# Reading a minibinder's interface with ClpS

The target, the Clp protease adapter protein ClpS from Leptolyngbyaceae: MPTSVGTIEKTITSTVREIAPRYRVLLHNDDFNGMEYVVECLVQTVPALTVPQAIDIMMQAHNSGTGLVIICELEHAEFYCESLCSKGLTSTIEPDD

The starting 85-residue binder: NEEIREVFEQLRRVIRRFSTSEEEFEEALKAIERMYENMMEEIEREAGGEGSEEERERKEEELREEFREFLEEMEEYKEELRRRQ

Predicted starting complex, target first:
């Protein structure tokens, strides 16, 4: 007796997503860079971000000390983090557990 | 407080430079409203500690006044955006 094909496909897809490592790219507050520059760097570095999202991230960093830039695969996270740091910002990555 | 005023001055420049459509403007305002609410909550949380109640009330009034002035200026900018459309 065949089981539902849709159920098996959903299970496989969900499992693959959970084992694929994802990373959080974080932006940390600093007193060195002005808000305009931070927003500029975000929109130039991370194409997926809209202007309102970049402003929100900048303000998260300003108010809470840390803003979440994006969650993505390691290679992209390393690229974004290195690019933001090269522009003078403080950025790190960590696993998205 | 000079720090609160400086934050809103920077936010004005950010909005004018980067939020060039009504849609971007409205979304950016939502983010700034969330910031305002978080700052008010933080001030209230500090008052629960050892801080002076007079200092808390002064900070709240300054933040409220600066935000009100910011919103008035943003209404002017919103009209400018409409004229461009």
């Amino acid at each position: 007796m065949p089981t539902s094909v849709g159920t098996i496909e959903k299970t496989i897809t969900s499992t693959v997503r959970e084992i694929a490592p994802r990373y959080r790219v974080l932006l940390h507050n600093d007193d060195f860079n002005g808000m305009e520059y931070v927003v500029e760097c975000l929109v130039q570095t991370v194409p997926a971000l809209t202007v309102p999202q970049a402003i929100d991230i900048m303000m998260q960093a300003h108010n809470s000390g840390t803003g979440l830039v994006i969650i993505c695969e390691l290679e992209h996270a390393e690229f974004y983090c290195e690019s933001l740091c090269s522009k003078g910002l403080t950025s790190t990555i960590e696993p998205d557990d | 407080n000079e720090e609160i005023r400086e934050v809103f001055e920077q936010l004005r420049r950010v909005i004018r430079r980067f939020s060039t459509s009504e849609e971007e403007f409205e979304e950016a305002l939502k983010a700034i409203e969330r910031m305002y609410e978080n700052m008010m909550e933080e001030i209230e949380r500090e008052a629960g500690g050892e801080g002076s109640e007079e200092e808390r009330e002064r900070k709240e009034e300054e933040l409220r006044e600066e935000f009100r002035e910011f919103l008035e200026e943003m209404e002017e900018y919103k009209e400018e955006l409409r004229r461009r459309q």

The site on the target is almost entirely helical. It combines nonpolar residues (Met35, Val39, Val51, Pro52, Ile55, Met58, Met59) with acidic ones (Glu36, Glu40, Asp56), along with His62, Asn63, Ser64 and the loop residue Gly34. The binder meets it with helices 1 and 2.

All structures and outcomes here are computational predictions, and none has been measured experimentally. Each mutant is built from and compared with the reference, the best design up to that point. Every swap is in the binder.

## The faces of helices 1 and 2

Would you expect phenylalanine 18 to tyrosine, with glutamate 27 to aspartate, to help this binder engage the target? No, it is predicted to hinder engagement. In helix 1, Phe18 lies against the target's Glu36, Val39, Glu40 and Val51, while Glu27 in helix 2 rests on target Pro52. The mutant cannot be placed reliably, so either the added hydroxyl or the shortened acid could be responsible.

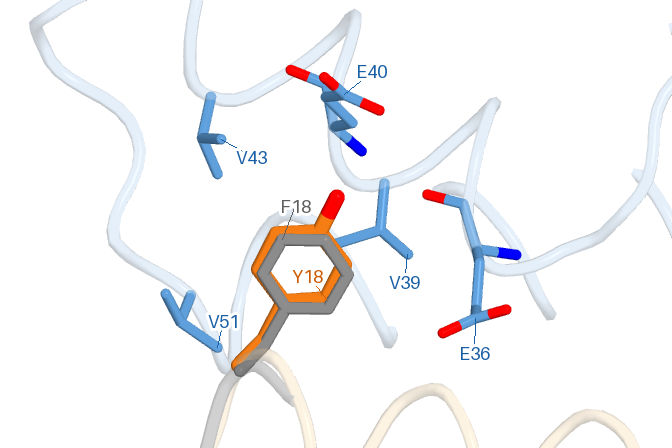
Phenylalanine 18 to tyrosine, overlaid on the earlier pose near target Glu36, Val39, Glu40 and Val51, with the old side chain gray, the new one orange and target residues blue. Dashes in these pictures mark polar contacts in a single prediction; the text goes by what most predictions agree on, which may be fewer bonds.

Is valine 14 to isoleucine an upgrade? No, it is a predicted downgrade. Val14 sits in helix 1 among the target's Met35, Glu36 and Ile55. The extra carbon may be hard to accommodate in this particular design, though the pose is too uncertain to show that.

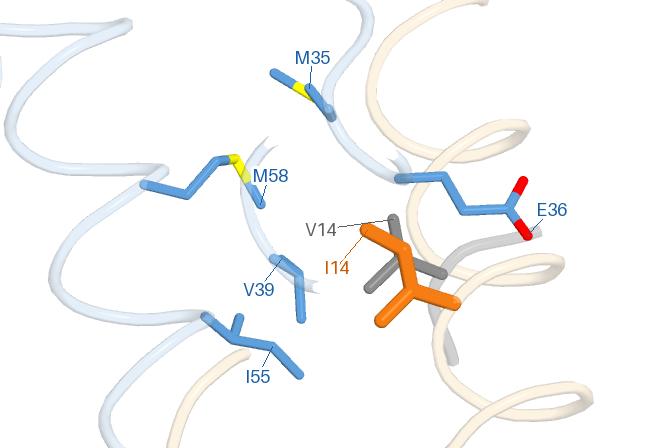
Valine 14 to isoleucine, with target Met35, Glu36, Val39, Ile55 and Met58.

Is the mutant with arginine 17 to proline and alanine 31 to histidine a tighter or a looser binder than the reference? Looser, by prediction. Arg17 forms a salt bridge with target Glu40, and Ala31 in helix 2 touches target Asp56. Proline removes the charge and tends to disrupt helices, while histidine adds bulk. With no dependable pose, both remain suspects.

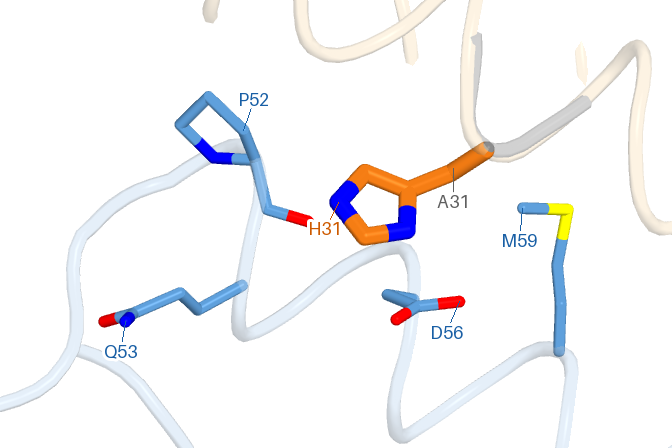
Alanine 31 to histidine, overlaid on the earlier pose near target Pro52, Asp56 and Met59.

How would you rate valine 7 to isoleucine, with methionine 40 to leucine, for binding? Beneficial, the model suggests. Val7 in helix 1 only grazes the target's Met35 and His62, whereas the longer Ile7 settles against both. Binder position 40, in helix 2, makes no lasting target contact as either residue. Fuller packing at position 7 is a plausible cause, but the swaps are not tested apart. Both carry forward into the new reference.

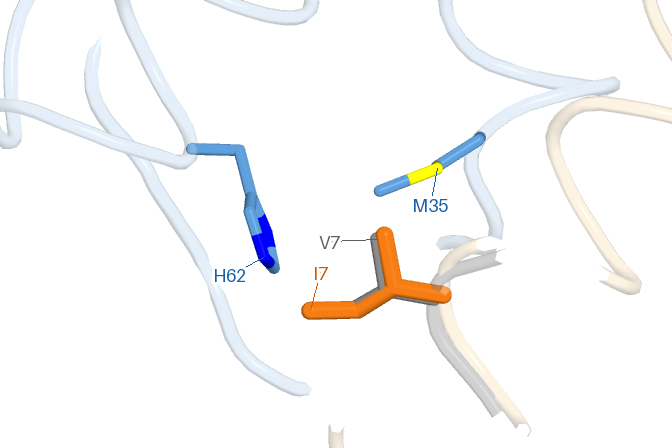
Valine 7 to isoleucine, with target Met35 and His62.

## Binder position 18

Does the phenylalanine 18 to histidine mutant retain, exceed or fall short of the reference's binding? It is predicted to fall far short. No reliable pose emerges. Histidine's smaller, more polar ring probably makes a poor cover for the target's Val39 and Val51 and the carbon stems of its Glu36 and Glu40.

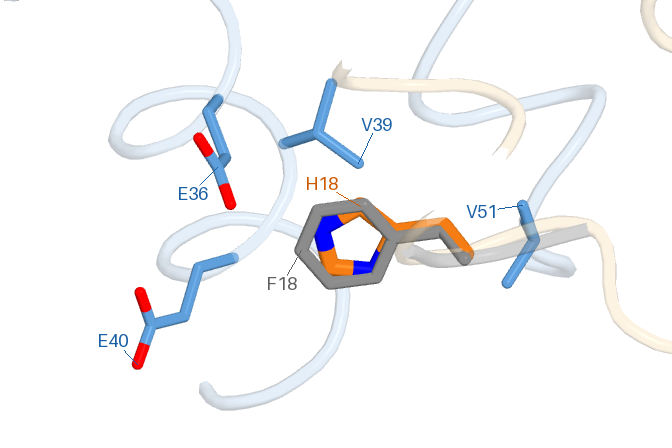
Phenylalanine 18 to histidine, overlaid on the earlier pose near target Glu36, Val39, Glu40 and Val51.

Is phenylalanine 18 to tyrosine, on its own, worth pursuing? No, its computed binding is much worse. The placement is again uncertain, but this time the hydroxyl is the only change. It may crowd the target's valine patch or be buried without a hydrogen-bond partner.

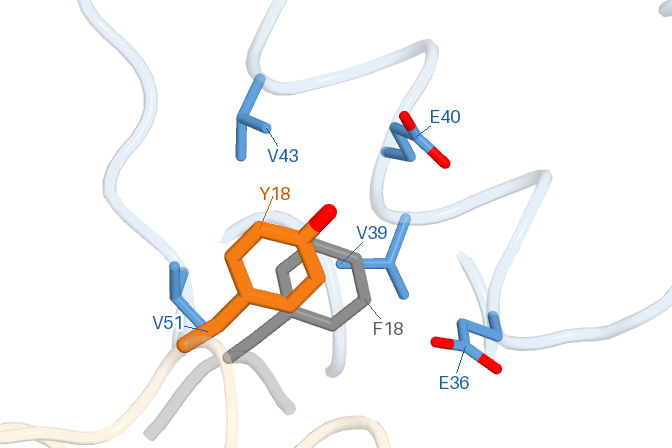
Phenylalanine 18 to tyrosine, with target Glu36, Val39, Glu40, Val43 and Val51.

Would you expect phenylalanine 18 to valine, with glutamate 27 to aspartate, to help engagement? No, it is expected to hinder it severely. The model finds no convincing arrangement. Valine is nonpolar but probably too short to span the patch that the ring covers. Asp27 may also lose reach toward target Pro52.

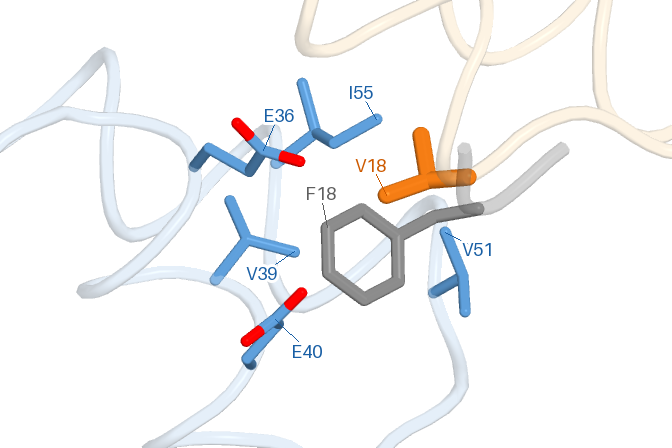
Phenylalanine 18 to valine, with target Glu36, Val39, Glu40, Val51 and Ile55.

## Across the binder's helices and loop

Is arginine 17 to glutamate, with alanine 31 to isoleucine, an upgrade? No, the model makes it a downgrade. In the reference, Arg17 pairs with both Glu36 and Glu40 of the target, so a glutamate would be expected to repel them. Ile31 could also crowd target Asp56. The pose is too doubtful to separate these effects.

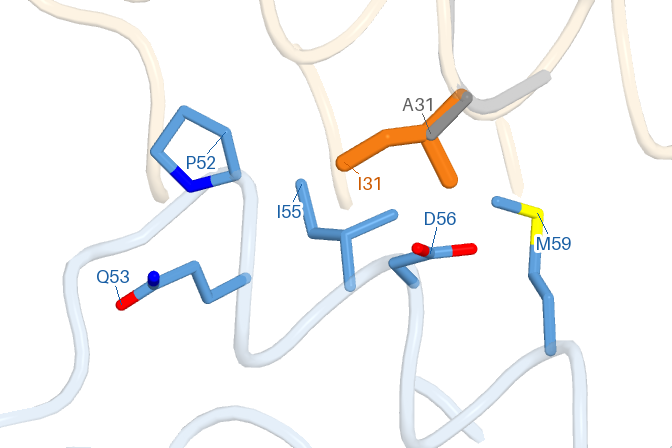
Alanine 31 to isoleucine, overlaid on the earlier pose near target Pro52, Ile55, Asp56 and Met59.

Does leucine 11 to isoleucine, with serine 19 to phenylalanine, give a tighter or a looser binder? A looser one, as modelled. Leu11 in helix 1 nestles against the target's Met35 and Met59, and Ser19 in the loop just brushes target Val51 and Ile55. Altered branching at 11 or a large ring at 19 could spoil the fit, but there is no trustworthy pose to consult.

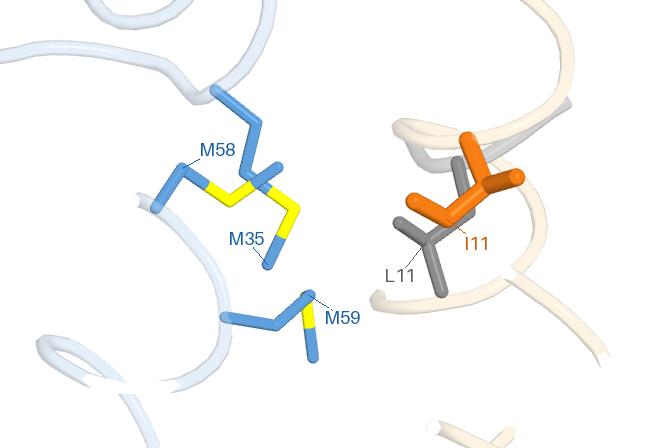
Leucine 11 to isoleucine, with target Met35, Met58 and Met59.

How would you rate serine 21 to threonine, with leucine 81 to isoleucine? Most likely neutral for predicted binding. Neither position, one in the loop and one in helix 3, holds a contact with the target before or after these conservative swaps. The reference stays as it is.

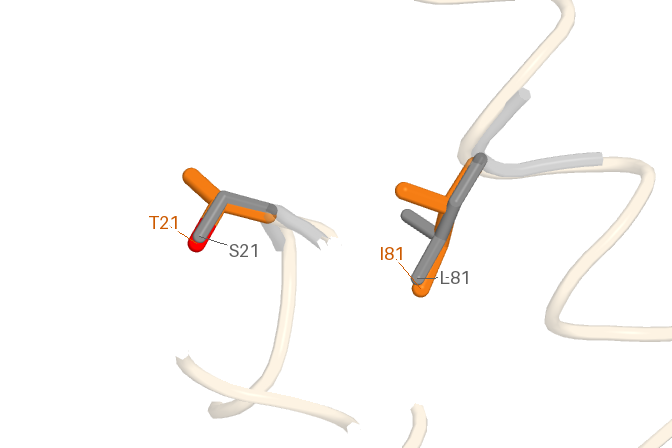
Serine 21 to threonine and leucine 81 to isoleucine, with no target residue close enough to draw.

## The binder's arginines

Does the arginine 17 to asparagine mutant retain, exceed or fall short of the reference's binding? It falls well short in the prediction. Short, neutral asparagine cannot form salt bridges with target Glu36 and Glu40. Although the mutant's pose is unresolved, this lone swap suggests that arginine's charge and reach matter.

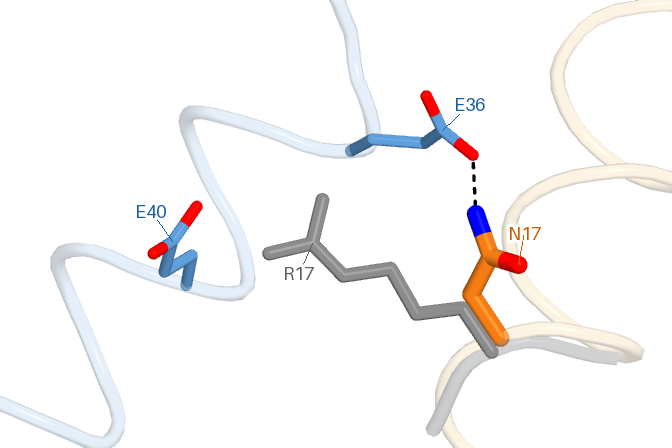
Arginine 17 to asparagine, with target Glu36 and Glu40.

Is arginine 17 to histidine, with arginine 34 to lysine, worth pursuing? No, it is expected to bind far worse. Histidine is shorter than arginine and mostly uncharged, which probably suits the target's glutamate pair poorly. Arg34 in helix 2 forms a salt bridge with target Asp56. Lysine keeps the charge, but without a credible pose it is unclear whether the bridge survives.

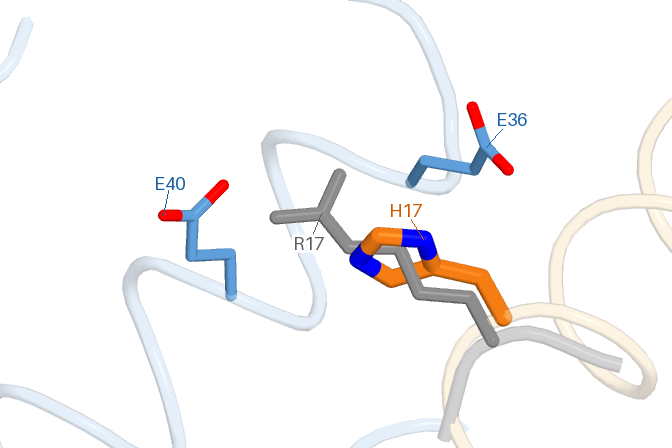
Arginine 17 to histidine, with target Glu36 and Glu40.

## The target's methionines and their surroundings

Would you expect leucine 11 to glutamate, with isoleucine 15 to valine, to help engagement? No, it is predicted to get in the way. Glu11 would put a charge where leucine meets the target's nonpolar Met35 and Met59. Trimming Ile15, also in helix 1, may remove its faint contact with target Ile55. The charge seems the likelier problem, though the pose is unsettled and neither swap is isolated.

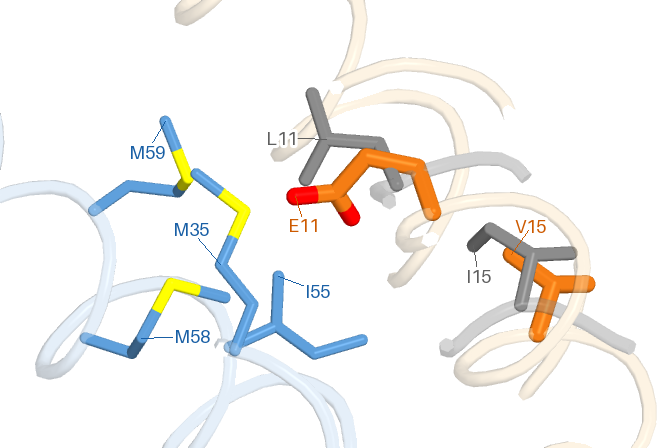
Leucine 11 to glutamate and isoleucine 15 to valine, with target Met35, Ile55, Met58 and Met59.

Is the binder's methionine 35 to glycine an upgrade? Yes, a large predicted upgrade. The binder's Met35, in helix 2, lies against target Met59. Glycine gives up that contact and makes a backbone hydrogen bond to target Asn63. Binder Ala31 moves from target Asp56 to Pro52 and Ile55, and binder Arg13 gains contact with target Glu36. Glycine usually destabilizes helices, but losing the side chain may let this one seat more closely. The mutant becomes the reference.

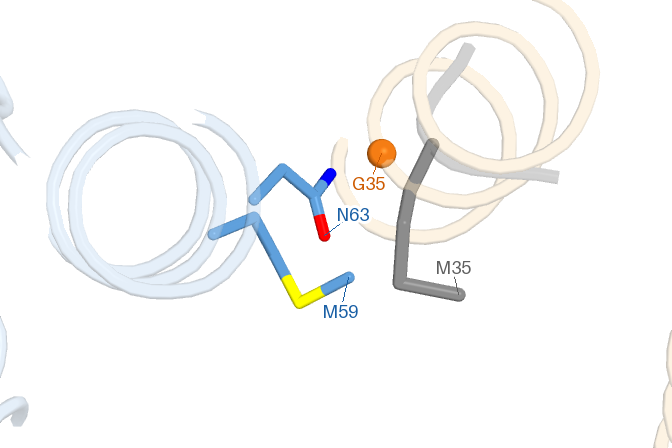
Binder methionine 35 to glycine, with target Met59 and Asn63.

Does valine 14 to isoleucine, with glutamate 27 to glutamine, give a tighter or a looser binder? Neither; predicted affinity about matches the reference. Ile14 keeps valine's contacts and adds target Val39, while Gln27 still rests on target Pro52. Binder Ile7 gains contact with target Met35 as Leu11 loses it, and binder Arg13 stops packing against target Glu36. The gains and losses may cancel. The earlier cost of Ile14 thus seems to depend on the surrounding sequence. Neither swap is kept.

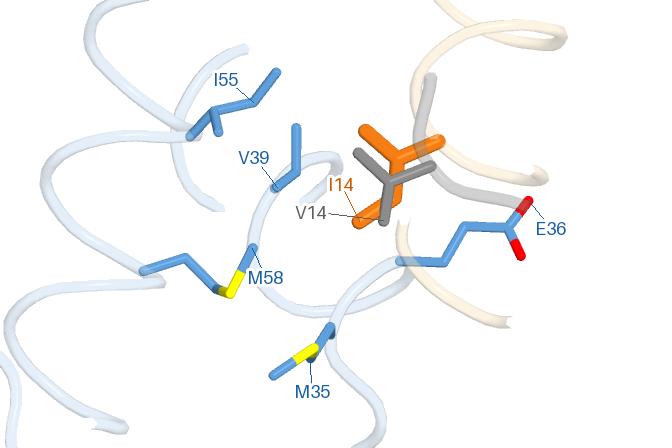
Valine 14 to isoleucine, with target Met35, Glu36, Val39, Ile55 and Met58.

How would you rate phenylalanine 18 to tyrosine, with arginine 34 to methionine? Very harmful, according to the model. Tyr18 still touches the target's Val39, Glu40 and Val51 but loses Glu36, and neutral Met34 forfeits the salt bridge to target Asp56. Binder Ala31 also leaves target Pro52, although Ile7 gains target Met35. Tyrosine is costly alone in an earlier mutant, so the lost bridge cannot be given all the blame.

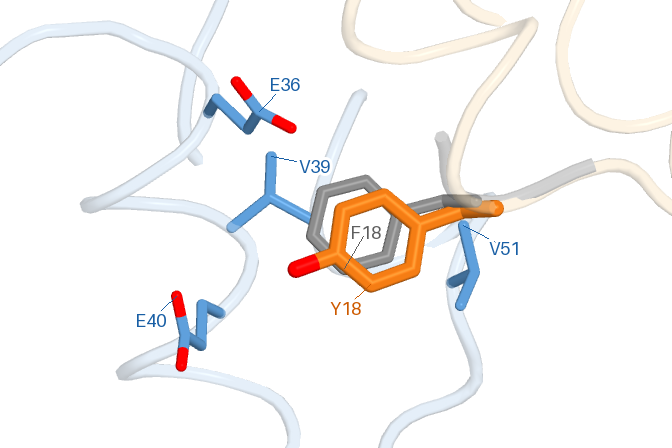
Phenylalanine 18 to tyrosine, with target Glu36, Val39, Glu40 and Val51.

## The whole interface

The best design overall carries valine 7 to isoleucine, methionine 35 to glycine and methionine 40 to leucine. It is predicted to bind far better than the starting design, with a confidently modelled interface.

Its sequence: NEEIREIFEQLRRVIRRFSTSEEEFEEALKAIERGYENMLEEIEREAGGEGSEEERERKEEELREEFREFLEEMEEYKEELRRRQ

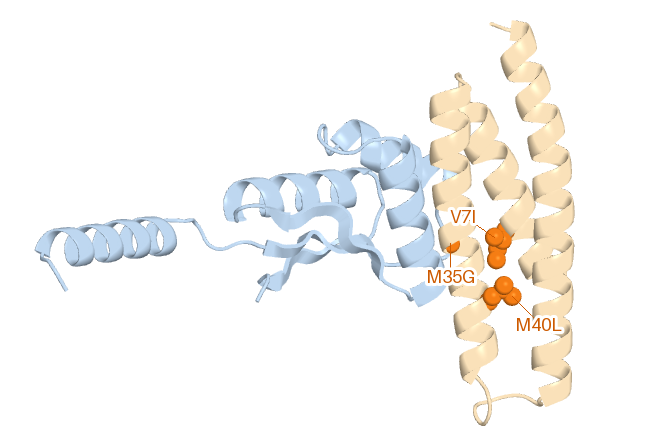
The final complex, with the target pale blue, the binder pale orange and the side chains that differ from the start as orange spheres.

The predictions favor a nonpolar stripe along binder helix 1. Phe18 covers the target's Val39 and Val51, Val14 meets its Met35 and Ile55, Leu11 meets its Met35 and Met59, and Ile7 reaches its His62. Binder Gln10 adds a hydrogen bond to the backbone of target Met35.

They also favor long, positive side chains facing the target's acids: Arg17 at Glu36 and Glu40, Arg13 at Glu36, and Arg34 at Asp56. Of these, only Arg17 is tested by a single swap.

On helix 2, the predictions favor small residues, most clearly Gly35 beside target Asn63. Ala31 against target Pro52 and Ile55 fits the same pattern, though its bulkier replacements always come with a second swap. Position 27 also touches target Pro52, as either glutamate or glutamine.

The predictions argue most firmly against a polar ring at position 18 and against giving up arginine at 17. Paired swaps also warrant caution about a small side chain at 18, a charge at 11, bulk at 31 and replacing Arg34.